# Mutations in a minibinder against an archaeal ArnR1-like domain

The target was the ArnR1-like winged helix-turn-helix domain-containing protein from a Nitrososphaerota archaeon.

Target sequence: MKNRSRTDIIVAILDTAMGGSSKTKIMYDAYVSYAQLKEYLSILIAKGLLEPIEEENLYKTTKKGMKFTRLCHYAGGLIGPLQELRN

Starting binder sequence: SDASEALIRVLRALLRIMRRALRRAIRSGDPDAVREIAEIIDDIAFVLMLEEEELEEEEEEEEEEEEED

Computed backbone of the complex, before any changes:
């Protein structure tokens, strides 16, 4: 597995939680430890990218979070083309 | 990492483009455009902060050599 940036990890969490996901499912699908997940959940909720669904013990990506992931995917997609043009 | 550095460069370029777009939206008096562009700028700034903090932990001195010019 390649080294992942913090941004890659955040995008993986948000992608997993699009339909609502438990902590355990996020850990498994996004390949994060419990300690990592606690930290990212705090940050993502504070930024409004993720919201807790307390009754279900789930976390769900907000509309803002969906826009954020699209921005990250767009920016990441530019890396390859821009590097190719330099050669 | 190389991927982090490449993403930082892309995001900085996007930020410059968005700042110009913001100035145009302000001059045109389009409050909806101003709000939307400001949100994009905030998201870019957040990703830059994450990537720059990670890069600083890796090897900050190598990045500072680029800034000595």
């Amino acid at each position: 597995m390649k080294n992942r940036s913090r941004t890659d990890i955040i995008v993986a969490i948000l992608d997993t939680a699009m339909g609502g996901s438990s902590k355990t499912k996020i850990m498994y699908d996004a390949y994060v430890s419990y300690a990592q997940l606690k930290e990212y959940l705090s940050i993502l909720i504070a930024k409004g990218l993720l919201e807790p669904i307390e009754e279900e013990n789930l976390y769900k990506t907000t509309k803002k979070g969906m826009k954020f992931t699209r921005l990250c995917h767009y920016a990441g997609g530019l890396i390859g083309p821009l590097q190719e043009l330099r050669n | 990492s190389d991927a982090s550095e490449a993403l930082i460069r892309v995001l900085r370029a996007l930020l410059r483009i968005m700042r110009r777009a913001l100035r145009r939206a302000i001059r045109s008096g389009d409050p909806d455009a101003v709000r939307e562009i400001a949100e994009i700028i905030d998201d870019i700034a957040f990703v830059l902060m994450l990537e720059e903090e990670e890069l600083e932990e890796e090897e900050e001195e190598e990045e500072e050599e680029e800034e000595e010019d």

All structures and outcomes described here were computed, and none was tested by experiment.

## p.Phe46Leu

The prediction for p.Phe46Leu was much weaker binding than in the starting design. In the binder's second helix, Phe46 had rested against target Ile10, Ile43, Lys47 and Phe68. Leucine may have been too small to span this largely nonpolar patch, although the candidate could not be placed reliably on the target. It was discarded.

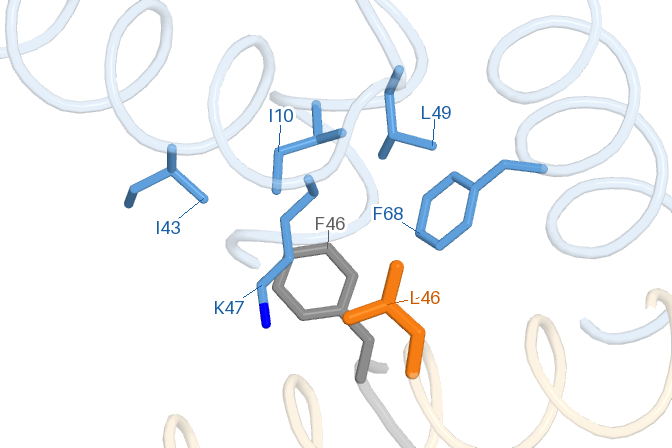
The p.Phe46Leu site with target Ile10, Ile43, Lys47 and Phe68, showing the old side chain in gray, the new one in orange and target residues in blue. Here and below, any dashes link polar atoms that lie close in one sampled model; the description keeps to bonds found in a majority of the models.

## p.Leu50Phe

The mutation p.Leu50Phe made predicted binding far weaker and was dropped. One turn along from Phe46, binder Leu50 had lain against target Ile10. A rigid aromatic ring may not have fitted there, but no dependable model of the complex emerged to show this.

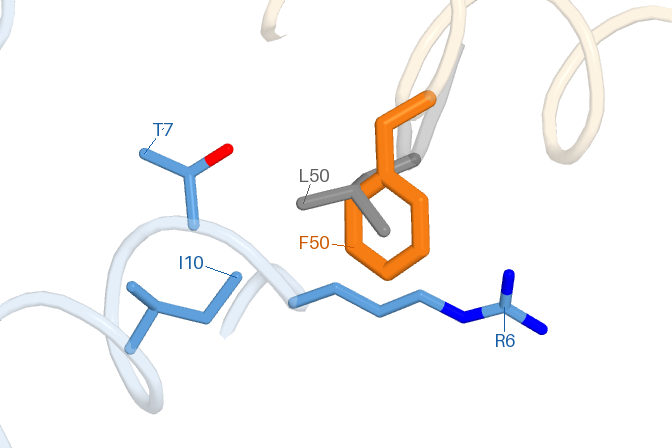
The p.Leu50Phe site with target Arg6, Thr7 and Ile10.

## p.Glu51Lys and p.Glu57Lys

Together, p.Glu51Lys and p.Glu57Lys probably impaired binding severely, according to the prediction. In the second helix, binder Glu51 had hydrogen-bonded to target Ser5 and Thr7, while Glu57 had formed a salt bridge with target Arg6. Lysine cannot accept such hydrogen bonds and would repel arginine. The candidate's position on the target was uncertain, and neither mutation could be blamed alone. The starting design was retained.

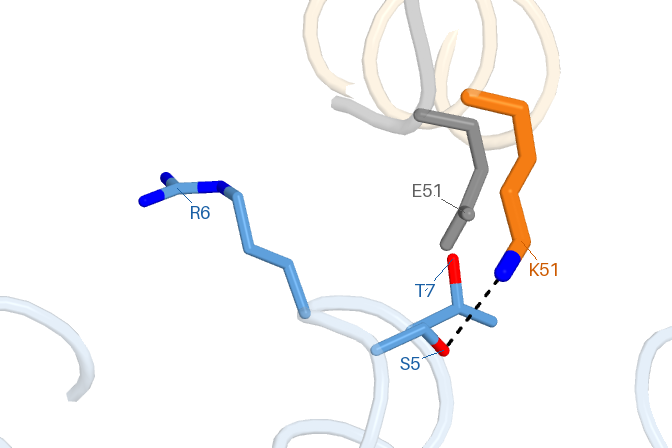
The p.Glu51Lys site with target Ser5, Arg6 and Thr7.

## p.Ala3Arg and p.Ile44Leu

In this binder, p.Ala3Arg with p.Ile44Leu greatly boosted predicted binding. Near the start of the first helix, Ala3 had only grazed target Ile79, whereas the longer, positive arginine reached target Asp8 and formed a salt bridge. In the second helix, Leu44 lay against target Leu71 as isoleucine had. The new charge pair was a plausible explanation, though the mutations were never separated. This candidate became the best design so far.

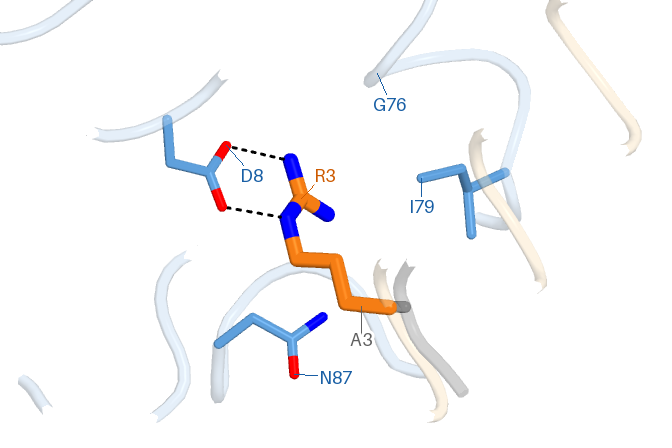
The p.Ala3Arg site with target Asp8 and Ile79.

## p.Leu14Val

For p.Leu14Val, the computed verdict was a fall in binding. Leu14, in the binder's first helix, had covered target Ala75 and Leu78, but the shorter valine merely brushed Leu78. The salt bridge from binder Asp42 to target Lys47 also disappeared. The position seemed to need leucine's reach, and leucine was kept.

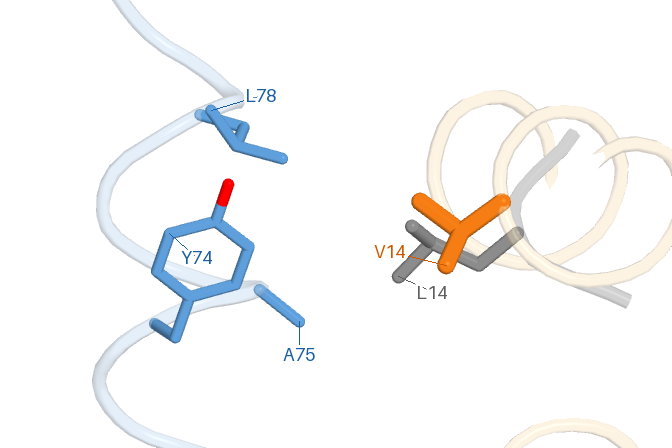
The p.Leu14Val site with target Tyr74, Ala75 and Leu78.

## p.Asp43Tyr

The mutation p.Asp43Tyr made modelled binding weaker and was not adopted. Asp43, in the binder's second helix, had touched target Phe68. Tyrosine extended to target Leu49, Lys64 and Leu71 as well, and binder Arg3 gained contact with target Ile79. These added contacts did not explain the decline.

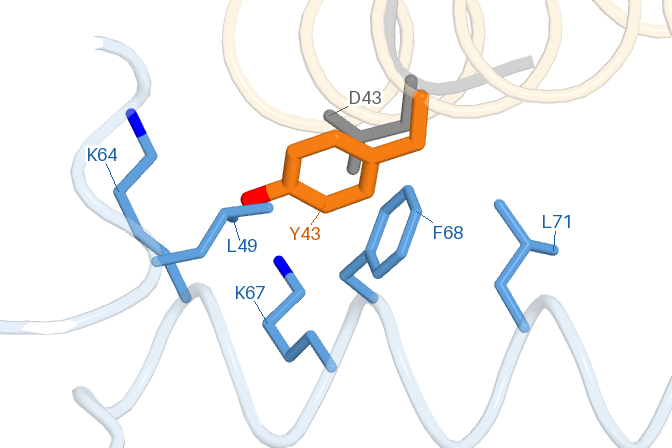
The p.Asp43Tyr site with target Leu49, Lys64, Phe68 and Leu71.

## p.Val10Leu

By the same modelling, p.Val10Leu probably impaired binding greatly. Val10, in the binder's first helix, had sat against target Ala75, Leu78 and Ile79. Leucine exchanged Leu78 for Leu82, while binder Leu7 lost target Ala75 and binder Leu14 lost both Ala75 and Leu78. The larger side chain may have held the helix away from the target, outweighing a new salt bridge from binder Asp42 to target Lys64. Valine was retained.

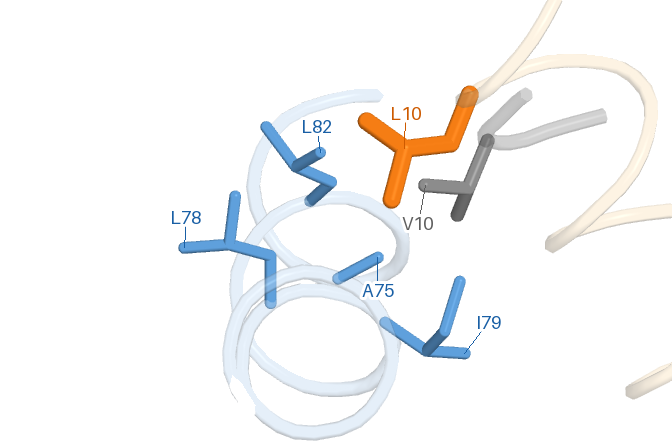
The p.Val10Leu site with target Ala75, Leu78, Ile79 and Leu82.

## p.Asp43Leu

In this binder, p.Asp43Leu was predicted to boost binding. Where aspartate had met only target Phe68, leucine also lay against Lys64, Lys67 and Leu71. Lysine's long hydrocarbon stem can pack against a nonpolar partner, and leucine perhaps fitted this surface better than charged aspartate or bulky tyrosine.

Elsewhere, binder Glu36 formed a salt bridge with target Lys67, and binder Glu39 and Leu14 gained contact with target Lys64 and Tyr74, respectively. Binder Leu44 left target Leu71, and binder Glu51 lost its hydrogen bond to target Ser5. The candidate became the best design so far.

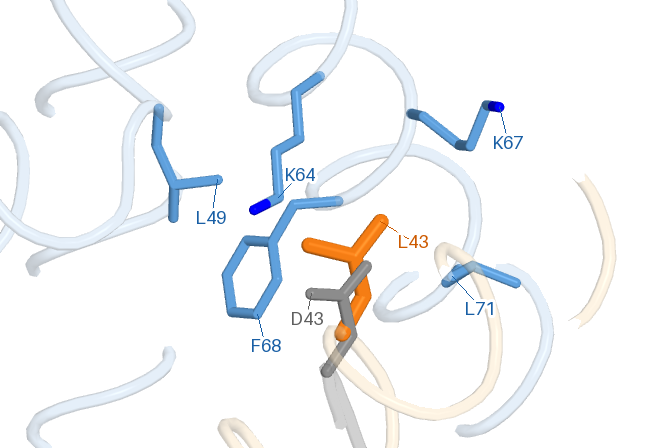
The p.Asp43Leu site with target Lys64, Lys67, Phe68 and Leu71.

## p.Leu43Ala and p.Glu53His

The prediction for p.Leu43Ala with p.Glu53His was a steep drop in binding. Of leucine's target partners, alanine kept only Phe68. Further along the second helix, histidine gave up the salt bridge from Glu53 to target Arg6 and found no lasting replacement. Binder Leu44 regained target Leu71, but Leu14, Glu39 and Ile40 lost contacts. Either the reduced packing or the missing charge could have been responsible, and neither mutation was kept.

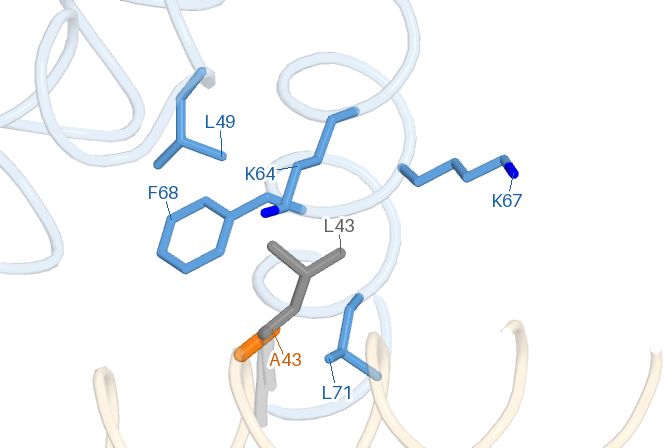
The p.Leu43Ala site with target Lys64, Lys67, Phe68 and Leu71.

## p.Val10Tyr and p.Leu11Thr

Combining p.Val10Tyr and p.Leu11Thr made computed binding much weaker. Tyrosine still met target Ala75, Leu78 and Ile79, but lost Leu82, which valine touched in the best design so far. Threonine lacked even the faint contact of Leu11 with target Ala75. Binder Leu7 and Leu14 again lost Ala75, and Leu14 also lost Tyr74. The resemblance to p.Val10Leu suggested crowding at position 10, although threonine may have contributed. The pair was discarded.

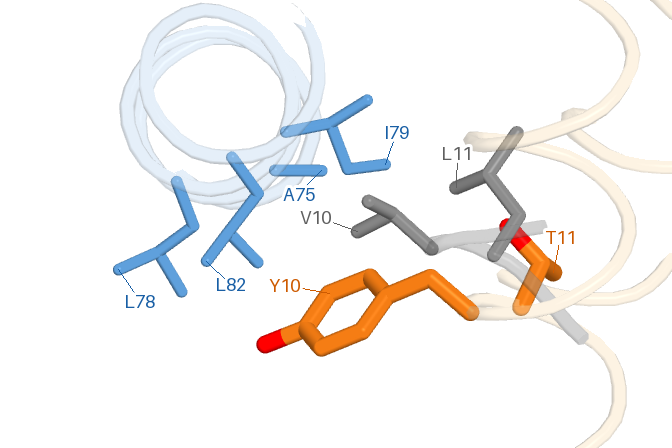
The p.Val10Tyr and p.Leu11Thr sites with target Ala75, Leu78, Ile79 and Leu82.

## p.Val47Ala and p.Glu54Gln

The second-helix mutations p.Val47Ala and p.Glu54Gln probably improved binding, as modelled. Val47 had touched target Thr7, Phe68 and Cys72, whereas alanine kept only Phe68. Glu54 had lain against target Ser5; glutamine also packed against Arg6 and hydrogen-bonded to its backbone.

Binder Arg3 and Leu7 gained packing against target Asp8 and Thr7, respectively, and binder Glu51 recovered its bond to target Ser5, although binder Phe46 lost target Ile10. The smaller alanine may have let the helices settle differently, or glutamine's backbone bond may have mattered more. Both mutations entered the best design so far.

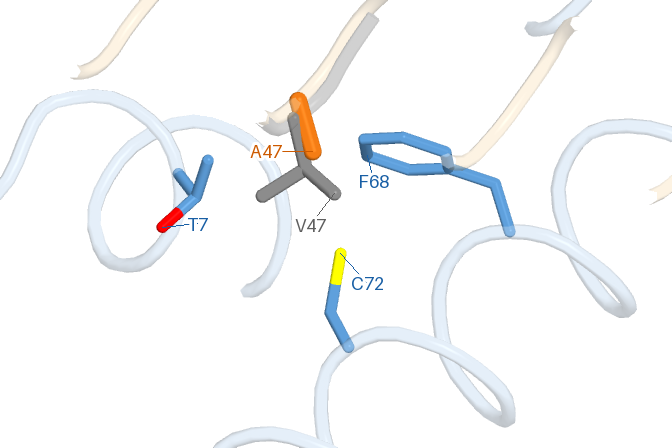
The p.Val47Ala site with target Thr7, Phe68 and Cys72.

## p.Phe46Val

In this binder, p.Phe46Val reduced predicted binding and was set aside. Phenylalanine had spanned target Ile43, Lys47, Leu49 and Phe68, but valine reached only Phe68. The salt bridge from binder Asp42 to target Lys47 was lost too. Taken with p.Phe46Leu, this suggested that smaller aliphatic side chains could not replace the broad ring.

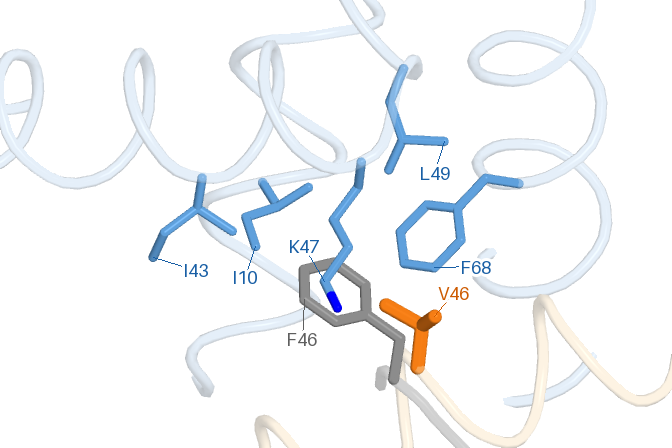
The p.Phe46Val site with target Ile43, Lys47, Leu49 and Phe68.

## p.Leu7Arg

For p.Leu7Arg, the computed verdict was a decrease in binding. Leu7, in the binder's first helix, had packed against target Thr7, Ala75 and Ile79. Arginine instead hydrogen-bonded to target Ser5 and formed a salt bridge with Asp8. Binder Arg3 lost its packing against Asp8, and binder Glu51 lost its bonds to target Ser5 and the Thr7 backbone. The new polar contacts apparently came at the expense of existing ones and of nonpolar packing, and leucine was kept.

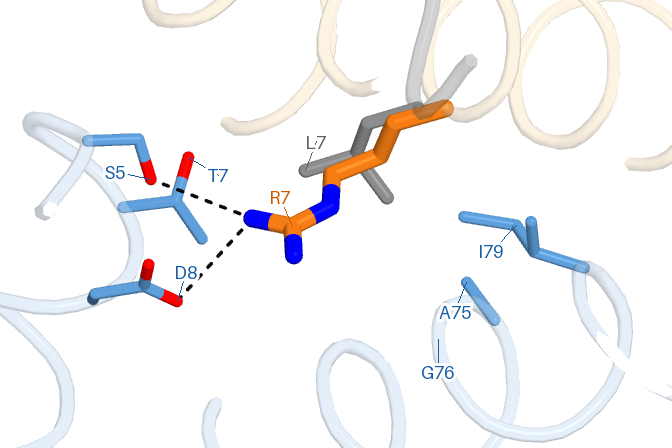
The p.Leu7Arg site with target Ser5, Thr7, Asp8, Ala75 and Ile79.

## p.Arg9Glu

The mutation p.Arg9Glu left predicted binding essentially unchanged. Arg9, in the binder's first helix, had only skimmed target Leu82, while glutamate formed a salt bridge with target Arg86. Such pairs often add little at an interface's edge, where water competes for the charges. The mutation was not carried forward.

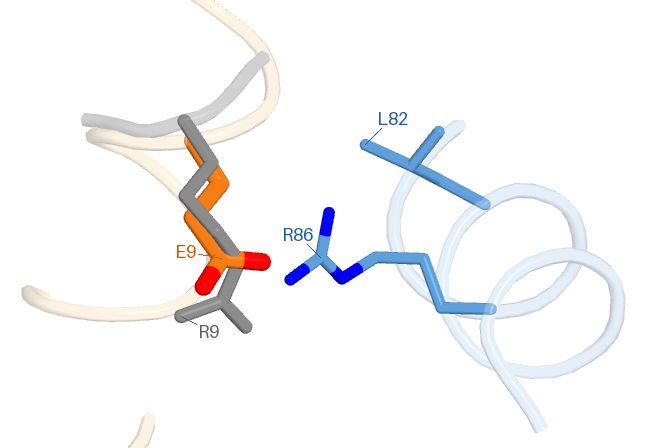
The p.Arg9Glu site with target Leu82 and Arg86.

## p.Leu7Ala and p.Glu51Lys

Together, p.Leu7Ala and p.Glu51Lys probably impaired binding severely in the model. Alanine kept only a trace of leucine's packing, at target Ile79. Glu51 had hydrogen-bonded to the target's Ser5 and Thr7 side chains and Arg6 and Thr7 backbone, whereas lysine scarcely reached Ser5 and Thr7. Binder Arg3 and Ala6 also lost target Asp8 and Ile79, respectively, though binder Phe46 regained target Ile10. Both mutations removed plausible anchors, so their effects could not be apportioned, and the candidate was dropped.

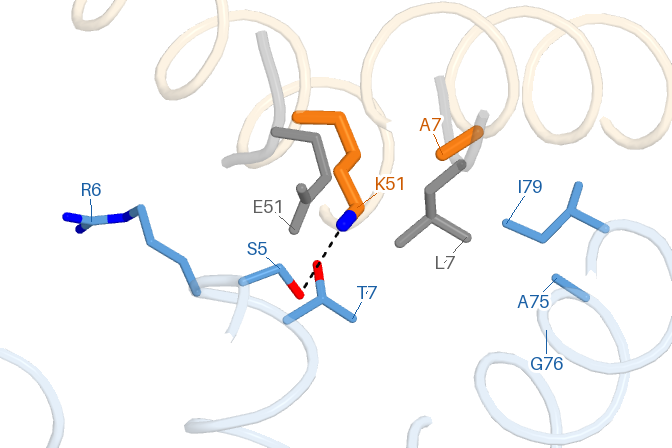
The p.Leu7Ala and p.Glu51Lys sites with target Ser5, Arg6, Thr7, Ala75 and Ile79.

## p.Arg9Thr and p.Glu51Asp

In this binder, p.Arg9Thr with p.Glu51Asp did not appreciably alter predicted binding. Threonine gave up arginine's marginal contact with target Leu82. Aspartate lost target Ser5 but kept the hydrogen bonds to Thr7 and to the backbone of Arg6 and Thr7. Binder Ala47 gained a backbone hydrogen bond to target Thr7, and binder Gln54 bonded to the target Arg4 backbone, while binder Arg3 lost packing against target Asp8. A shorter carboxylate thus seemed adequate at position 51, but the pair was not adopted.

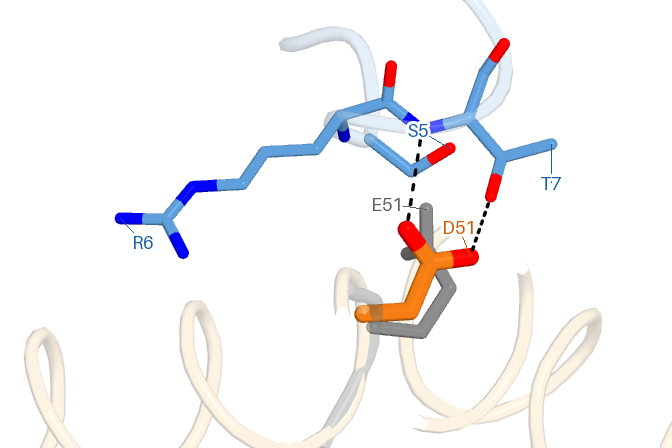
The p.Glu51Asp site with target Ser5, Arg6 and Thr7.

## The resulting design and the target's preferences

The best design overall carried p.Ala3Arg, p.Asp43Leu, p.Ile44Leu, p.Val47Ala and p.Glu54Gln. Its interface was modelled with confidence, and it was predicted to bind far better than the starting design.

Final binder sequence: SDRSEALIRVLRALLRIMRRALRRAIRSGDPDAVREIAEIIDLLAFALMLEEEQLEEEEEEEEEEEEED

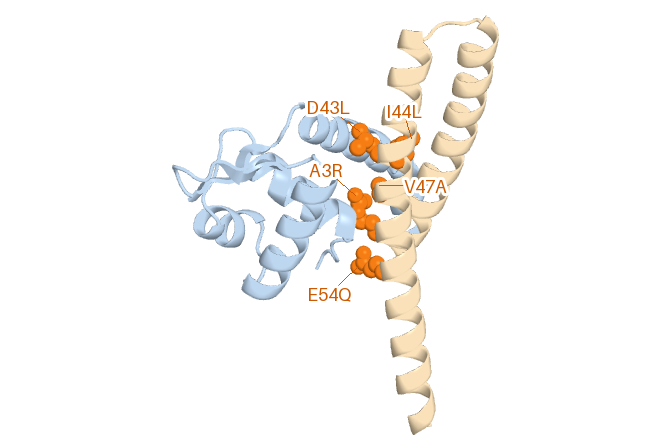
The whole final complex, with the target in pale blue, the binder in pale orange and side chains that differ from the start as orange spheres.

The predictions favored closely fitted nonpolar side chains on both binder helices. In the first, Leu7, Val10 and Leu14 covered the target surface around Ala75, Leu78 and Ile79. In the second, Leu43 lay among target Lys64, Lys67, Phe68 and Leu71, Phe46 spanned target Ile43, Lys47, Leu49 and Phe68, and Leu50 met target Ile10.

Around the target's N-terminal segment, they favored a carboxylate at binder position 51 for hydrogen bonding, and acidic residues at 53 and 57 facing target Arg6. They also favored binder Arg3 opposite target Asp8, and binder Ala47 with Gln54. The evidence for these choices came from paired mutations and was less direct.

The predictions argued against smaller side chains at binder positions 14 and 46, bulkier ones at 10 and 50, tyrosine at 43 and arginine at 7. Lysine at 51 and alanine at 7 or 43 were also suspect, although tried only in combinations. Extra contacts, including a peripheral salt bridge from position 9, did not by themselves ensure stronger predicted binding.